Side-chain replacements in a minibinder against homogentisate 1,2-dioxygenase

The target was homogentisate 1,2-dioxygenase from an unclassified Phenylobacterium, possibly a single domain of it.

Target sequence: MAAAAWPVLALAAGQALAQQPPPETCTAISDEGLPPALAGWANRSPVTAAADVSGVAAAQLPVGRSIAAKLRPTRDVIFPVLPAQPGGSVSHSGLFELPITEAGDYQISLGGGAWIDVVSGESSIQSSRHGPGPACSSVRKTVTFPLQPGRYVVTITGAGDPELVLMASHAAP

Starting binder sequence: NIIVFPETLDAKDFREIFPGDIIDNKIYVDLKYKKDGKVYSLYIIYEEDEDKDVFKKIEKKIEEV

Backbone model:
């Protein structure tokens, strides 16, 4: 087996193959040419994340709008459900309200590393897809959720940086 | 379904994703969550097992706040 190519190929099953592509380094990060779903990515509104569900009305993440979020120390957040991935004692987290008016697939895109859950009441919505952002852009991660109309809580868990760009987008058929 | 907070975490993956959360070969999970109208505090310690290239859970506490 061409194991030499990829001891990191052992990552294919459950791991991002972060080490697998040869480093085609991006000489510059550019957000030009982003897909239409990310058309507003560079135009960011400041939002302070909520620390619990009672505060999410003040921490809006409306579809189609990019936000520059200010996160909170994870220990100061009361999550509405247990997050699916760990957040350490030195990480940052926060909650946002996501209003959905049309049923469909929605992607949530991040400019940094963190875990994303979408919560309805006491239940987490299962994501349908995830992956990196467009190559050589500042979009680091995109996760897609099938959603019905409603008000959801988006939870961000375990960010190393207290500032995080995020955006919710409707993914057209 | 994904197992939340498993008995082991892959050390290579965790270092790539959350390098700042590793303190002295340990990972400390310290968070609060709501369940059934009550607030709980979850504390987990993982410790590196270099021989197996994983962080292994060595402590877990859940307390109602």
């Amino acid at each position: 087996m061409a194991a030499a190519a990829w001891p990191v190929l052992a990552l294919a099953a459950g791991q991002a193959l972060a080490q697998q592509p040869p480093p085609e380094t991006c000489t510059a990060i550019s957000d030009e040419g982003l897909p239409p779903a990310l058309a507003g990515w560079a135009n960011r509104s400041p939002v302070t994340a909520a620390a619990d569900v009672s505060g999410v009305a003040a921490a809006q993440l409306p579809v189609g709008r990019s936000i520059a979020a200010k996160l909170r120390p994870t220990r100061d957040v009361i999550f509405p459900v247990l997050p699916a991935q760990p957040g350490g004692s030195v990480s940052h987290s926060g909650l946002f309200e996501l209003p959905i008016t049309e049923a469909g697939d929605y992607q949530i895109s991040l400019g940094g590393g963190a875990w994303i859950d979408v919560v309805s009441g006491e239940s987490s919505i299962q994501s349908s897809r995830h992956g990196p952002g467009p190559a050589c852009s500042s979009v680091r991660k995109t996760v897609t959720f099938p959603l019905q109309p409603g008000r959801y809580v988006v939870t961000i868990t375990g960010a190393g940086d207290p500032e995080l760009v995020l955006m919710a987008s409707h993914a057209a058929p | 379904n994904i197992i939340v907070f498993p008995e082991t975490l892959d050390a290579k993956d965790f270092r790539e994703i959350f390098p700042g959360d590793i303190i002295d070969n340990k990972i400390y999970v310290d968070l609060k969550y709501k369940k059934d109208g009550k607030v709980y505090s979850l504390y987990i310690i993982y410790e590196e097992d270099e021989d197996k290239d994983v962080f292994k859970k060595i402590e877990k506490k859940i307390e109602e706040v």

All structures and binding effects described here came from computation rather than experiment.

The first variant put glutamate in place of Asp30 and glycine in place of Lys34 in the binder's second strand, a pair predicted to be very harmful. Asp30 had touched target Ser89, while Lys34 had packed against target Pro80 and paired backbones with Phe79. No reliable pose emerged. Flexible glycine may have loosened the strand, but neither replacement was tested alone. The starting design remained the template, the best design so far.

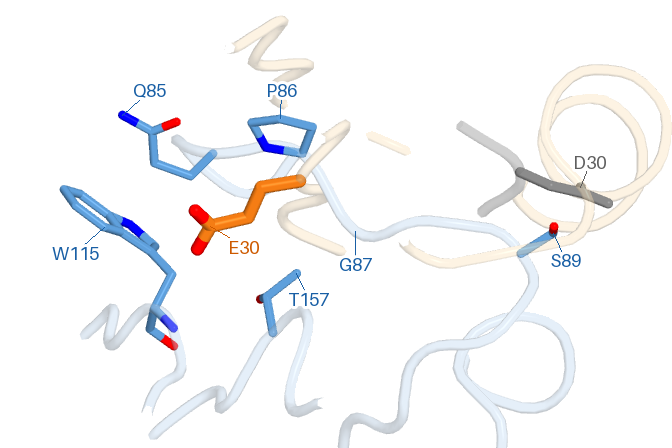
Glutamate in place of Asp30, overlaid on the template's pose near target Gln85, Pro86 and Ser89, with the old side chain gray, the new one orange and target residues blue. Only one of the repeated predictions is pictured each time, with dashes for its possible hydrogen bonds; the text follows the consensus of the predictions, so the two can differ.

Asparagine in place of Ile17, in the binder's first helix, was predicted to be very harmful. Ile17 had made no steady contact with the target, so the contacts did not explain why this variant lacked a dependable pose.

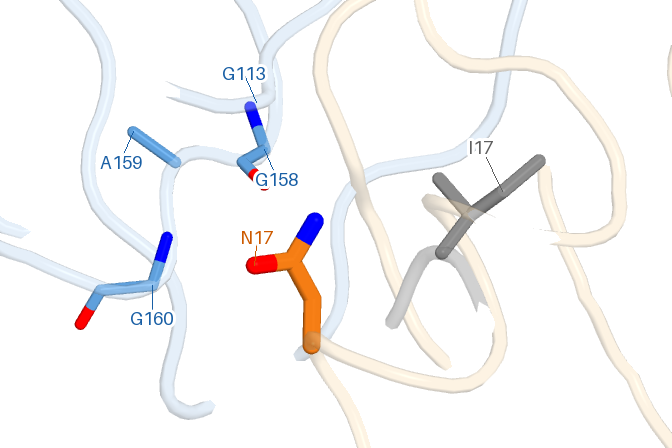
Asparagine in place of Ile17, overlaid on the template's pose near target Gly113, Gly158 and Gly160.

With glutamine in place of neighboring Glu16, the prediction was a harmless change. Neither side chain consistently touched the target, suggesting that the charge mattered little. The pose shifted and binder Asp30 left target Ser89. The template was kept.

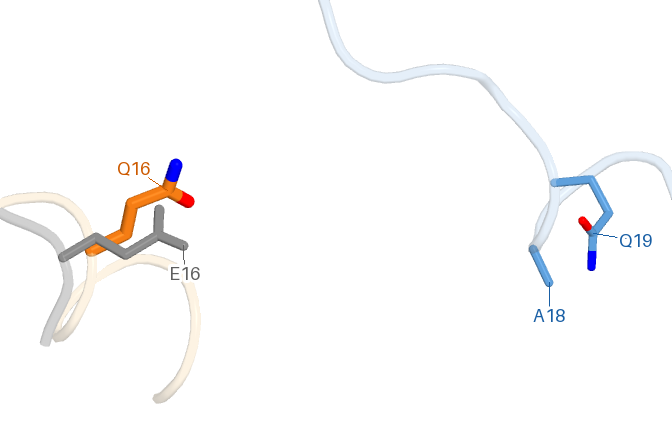
Glutamine in place of Glu16, near target Ala18 and Gln19.

Tryptophan in place of Tyr33 and glutamate in place of Lys34 were together predicted to be harmless. Tyr33 had rested on target Leu82, and the larger ring also reached Phe79 and Val81. Glu34 kept the backbone bond to target Phe79 but lost the packing on Pro80. The pose moved, again separating binder Asp30 from target Ser89. Gains and losses may have canceled, and the pair was not adopted.

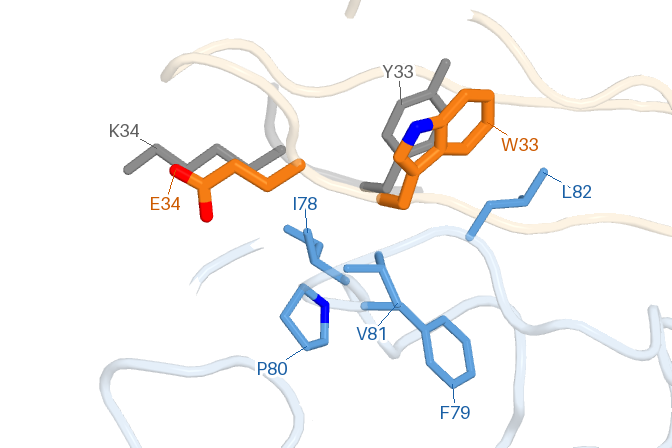
Tryptophan in place of Tyr33 and glutamate in place of Lys34, beside target Phe79, Pro80, Val81 and Leu82.

Phenylalanine in place of Tyr33, on its own, was predicted to be helpful. The ring kept target Leu82 and added Val81, nonpolar neighbors that probably suited a ring without a hydroxyl. Binder Phe5 also gained target Pro83, although Asp30 lost Ser89. This variant became the template.

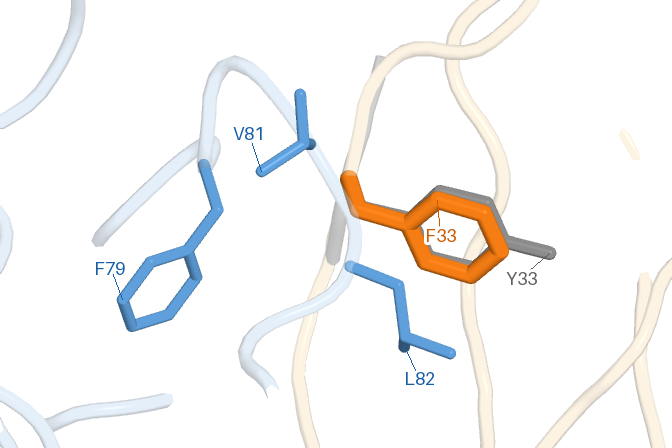
Phenylalanine in place of Tyr33, beside target Phe79, Val81 and Leu82.

Alanine in place of Asp21, in a binder loop, was predicted to be strongly harmful. Asp21 had lain against target Gly88 and hydrogen-bonded to its backbone. Alanine's methyl group cannot form such a bond, which may be why the variant had no convincing pose.

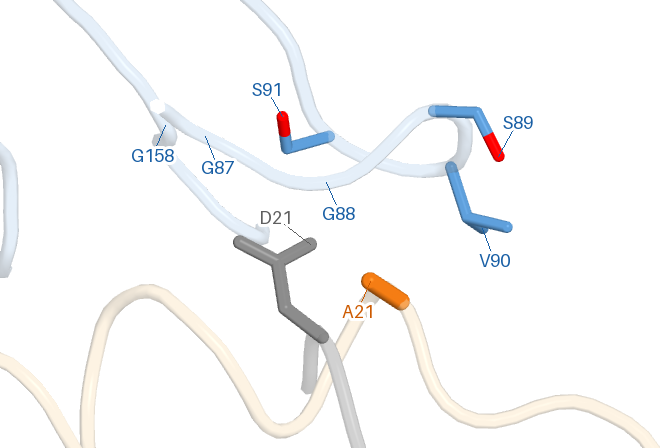
Alanine in place of Asp21, near target Gly87, Gly88 and Gly158.

The next variant combined alanine in place of Phe14 with aspartate in place of Phe18, and was predicted to be very harmful. Helical Phe14 had only grazed target Pro86, and alanine made no steady contact. Phe18, in the following loop, had packed against target Gln85, Ala114, Trp115 and Gly158, whereas aspartate met Val90 in a shifted pose. Binder Phe55 reached target Pro86, but Phe5 lost Leu82, Pro83 and Gln85. Removing both rings probably cost too much nonpolar packing.

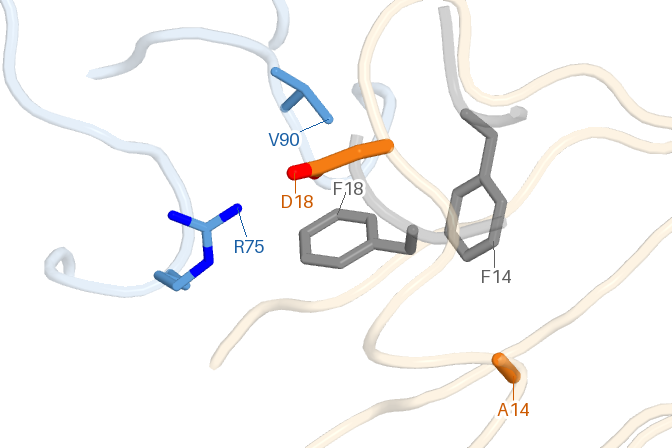
Alanine in place of Phe14 and aspartate in place of Phe18, with the old binder overlaid on the new pose near target Arg75 and Val90.

For tyrosine in place of Asp36, in the loop after the binder's second strand, the predicted effect was very harmful. Asp36 had bonded through its backbone to target Glu122, despite their like charges. Removing that repulsion might have seemed attractive, yet no reliable pose remained. Perhaps the loop needed aspartate to hold its shape.

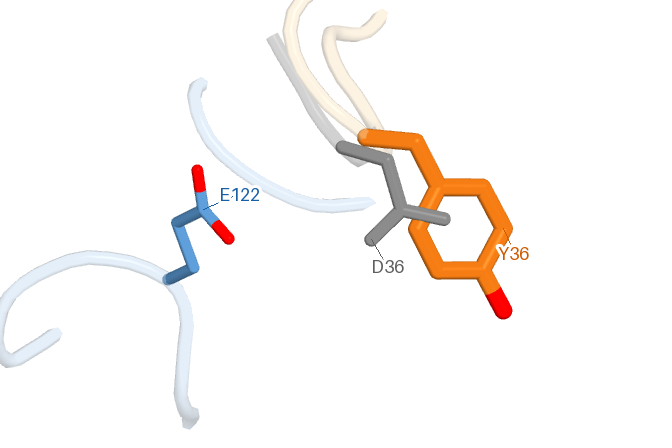
Tyrosine in place of Asp36, near target Glu122.

Methionine in place of Ile23, with tryptophan in place of Tyr28, was predicted to be very harmful. Loop residue Ile23 had packed on target Val90, a contact methionine lost. In the second strand, tryptophan kept Tyr28's backbone bond to target Ser89 but not its packing. The pose shifted, bringing binder Phe55 and Ile62 onto the target's Leu82 to Pro86 stretch while Phe5 lost most of its hold there. The replacements' separate effects were unknown.

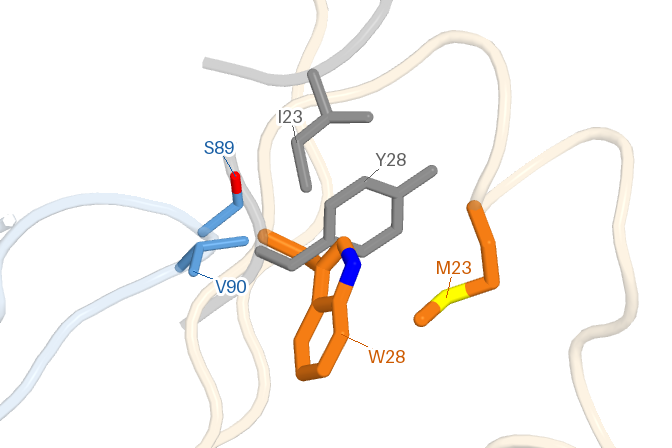
Methionine in place of Ile23 and tryptophan in place of Tyr28, near target Ser89 and Val90.

Arginine in place of Leu42, in the binder's third strand, was predicted to be severely harmful. Leucine had just brushed target Leu82, and arginine packed against it, while binder Phe18 lost target Gln85. The closer contact may have come at the cost of putting a charge in nonpolar surroundings.

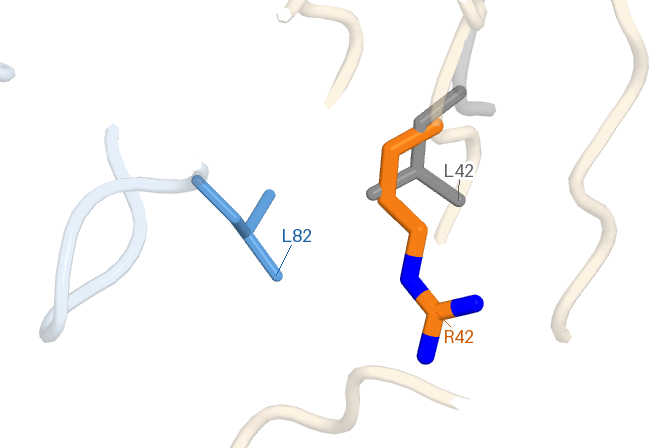
Arginine in place of Leu42, beside target Leu82.

Threonine in place of Tyr28 came out as harmless in the prediction. It gave up the packing and backbone bond with target Ser89, only skimming that residue and Gly88. Binder Asp30 gained a salt bridge with target Arg75, possibly in compensation. The template kept Tyr28.

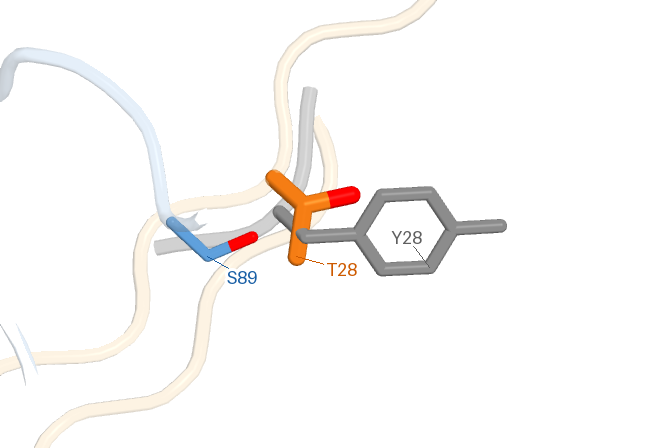
Threonine in place of Tyr28, beside target Ser89.

Tyrosine in place of Phe14 was predicted to be helpful. The light touch on target Pro86 extended to Gly87 and Gly88, and binder Ile17 gained packing on target Gln85. A hydroxyl plausibly suited the exposed backbone of this glycine-rich loop, though such faint contacts explained the gain only partly. Tyr14 joined Phe33 in the template.

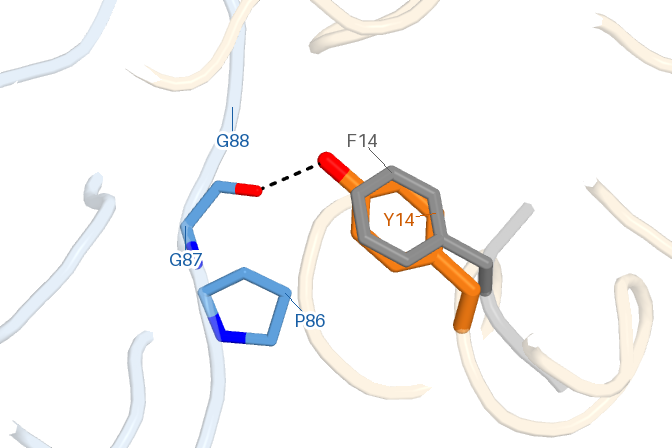
Tyrosine in place of Phe14, near target Pro86, Gly87 and Gly88.

Tyrosine in place of Phe5 and asparagine in place of Asp21, both in binder loops, were jointly predicted to be helpful. Tyr5 preserved the packing on target Leu82, Pro83, Gln85 and Pro86, adding a hydrogen bond to the Pro83 backbone. Asp21 had packed on target Gly88 in this template, and asparagine, whose amide can donate hydrogen bonds, also bonded to the backbones of Gly88 and Gly158. Binder Tyr14 now bonded to and packed on target Pro86, while Phe18 gained Pro86 and lost Ala114. Neither replacement could be credited alone, and both entered the template.

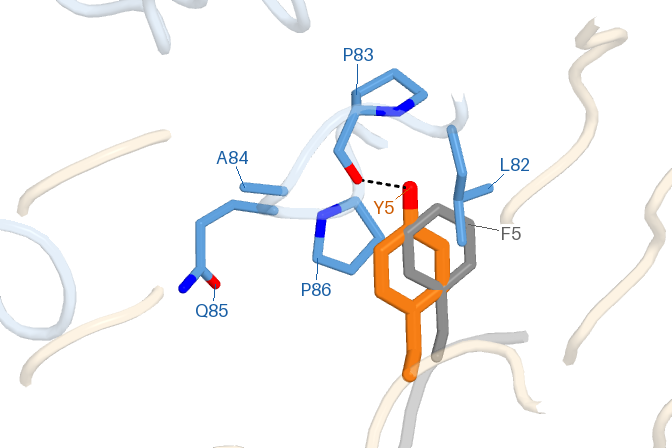
Tyrosine in place of Phe5, beside target Leu82, Pro83, Gln85 and Pro86.

Lysine in place of Phe18 was predicted to be very harmful. The ring had nestled among target Gln85, Pro86, Gly87, Trp115, Thr157 and Gly158, whereas lysine only bonded to the Pro86 backbone. Binder Tyr14 lost its bond to target Gly88, and Ile17 lost its backbone bond to Ala114 and its packing on Trp115. A flexible, charged chain seemed a poor substitute for a broad ring.

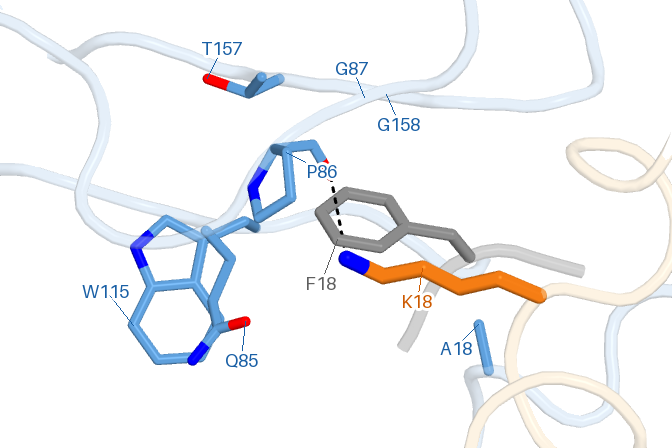
Lysine in place of Phe18, near target Gln85, Pro86, Trp115 and Gly158.

With valine in place of Phe18, the prediction was also very harmful. Valine reached only target Ala114 and Gly158. Binder Asn21 gained packing on target Gly158 and Asp30 traded packing on Arg75 for Ser89, but Tyr14 again lost its Gly88 bond. Being nonpolar was apparently not enough without the ring's size and shape.

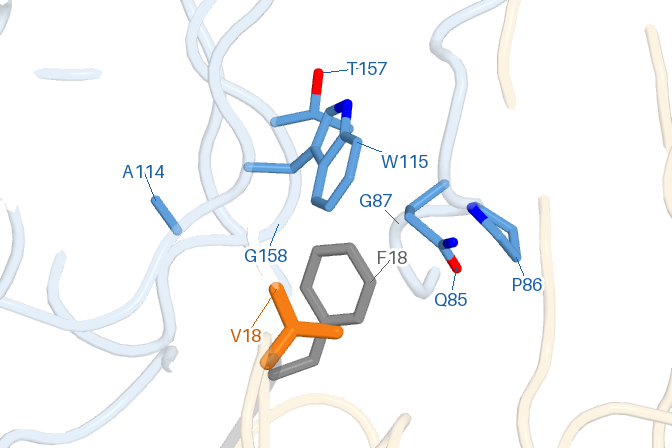
Valine in place of Phe18, near target Ala114, Trp115 and Gly158.

Leucine in place of Val4 and lysine in place of Ile23, both in binder loops, were predicted to be very harmful together. Val4 had packed on target Leu82, but in a shifted pose leucine paired backbones with Ala84 and met Gln85 and Trp115. Lysine scarcely reached target Val90, Ile23's former partner. Binder Ile3, Asn21 and Leu31 found new contacts, which seemingly could not make up for Tyr5 leaving target Leu82, Pro83 and Gln85. The template stood.

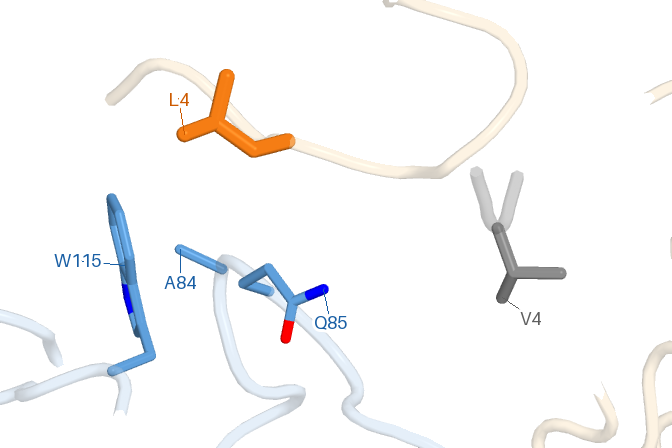
Leucine in place of Val4, with the old binder overlaid on the new pose near target Ala84, Gln85 and Trp115.

The best design overall carried Tyr5, Tyr14, Asn21 and Phe33. It was predicted to bind far better than the starting design, with a confidently modelled interface.

Final binder sequence: NIIVYPETLDAKDYREIFPGNIIDNKIYVDLKFKKDGKVYSLYIIYEEDEDKDVFKKIEKKIEEV

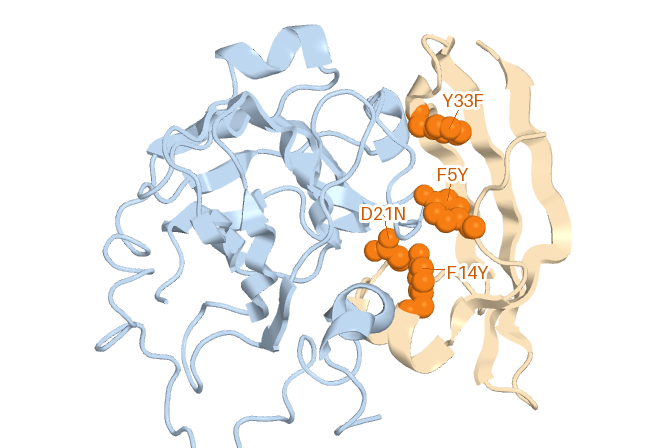
The whole final complex, with the target pale blue, the binder pale orange and the side chains that differ from the start as orange spheres.

The predictions favored a binder that followed the target's loop from Ile78 to Val90. Binder Lys32 and Lys34 paired backbones with target Phe79, while nonpolar Val4, Leu31 and Phe33 covered Val81 to Pro83 and Ile23 covered Val90. Position 18 called for a broad aromatic ring between target Pro86 and Trp115, with Ile17 beside it. Exposed target backbone suited hydrogen-bonding side chains: tyrosine at 14 and, tested only as a pair, tyrosine at 5 and asparagine at 21.

The predictions disfavored small or charged residues at binder position 18, asparagine at 17, alanine at 21, tyrosine at 36 and arginine at 42. Replacing Ile23 or putting glycine at 34 also fared badly, though only in combinations. Extra contacts were no guarantee of better predicted binding, especially when the pose shifted and the ring at position 5 left the target's Leu82 and Pro83.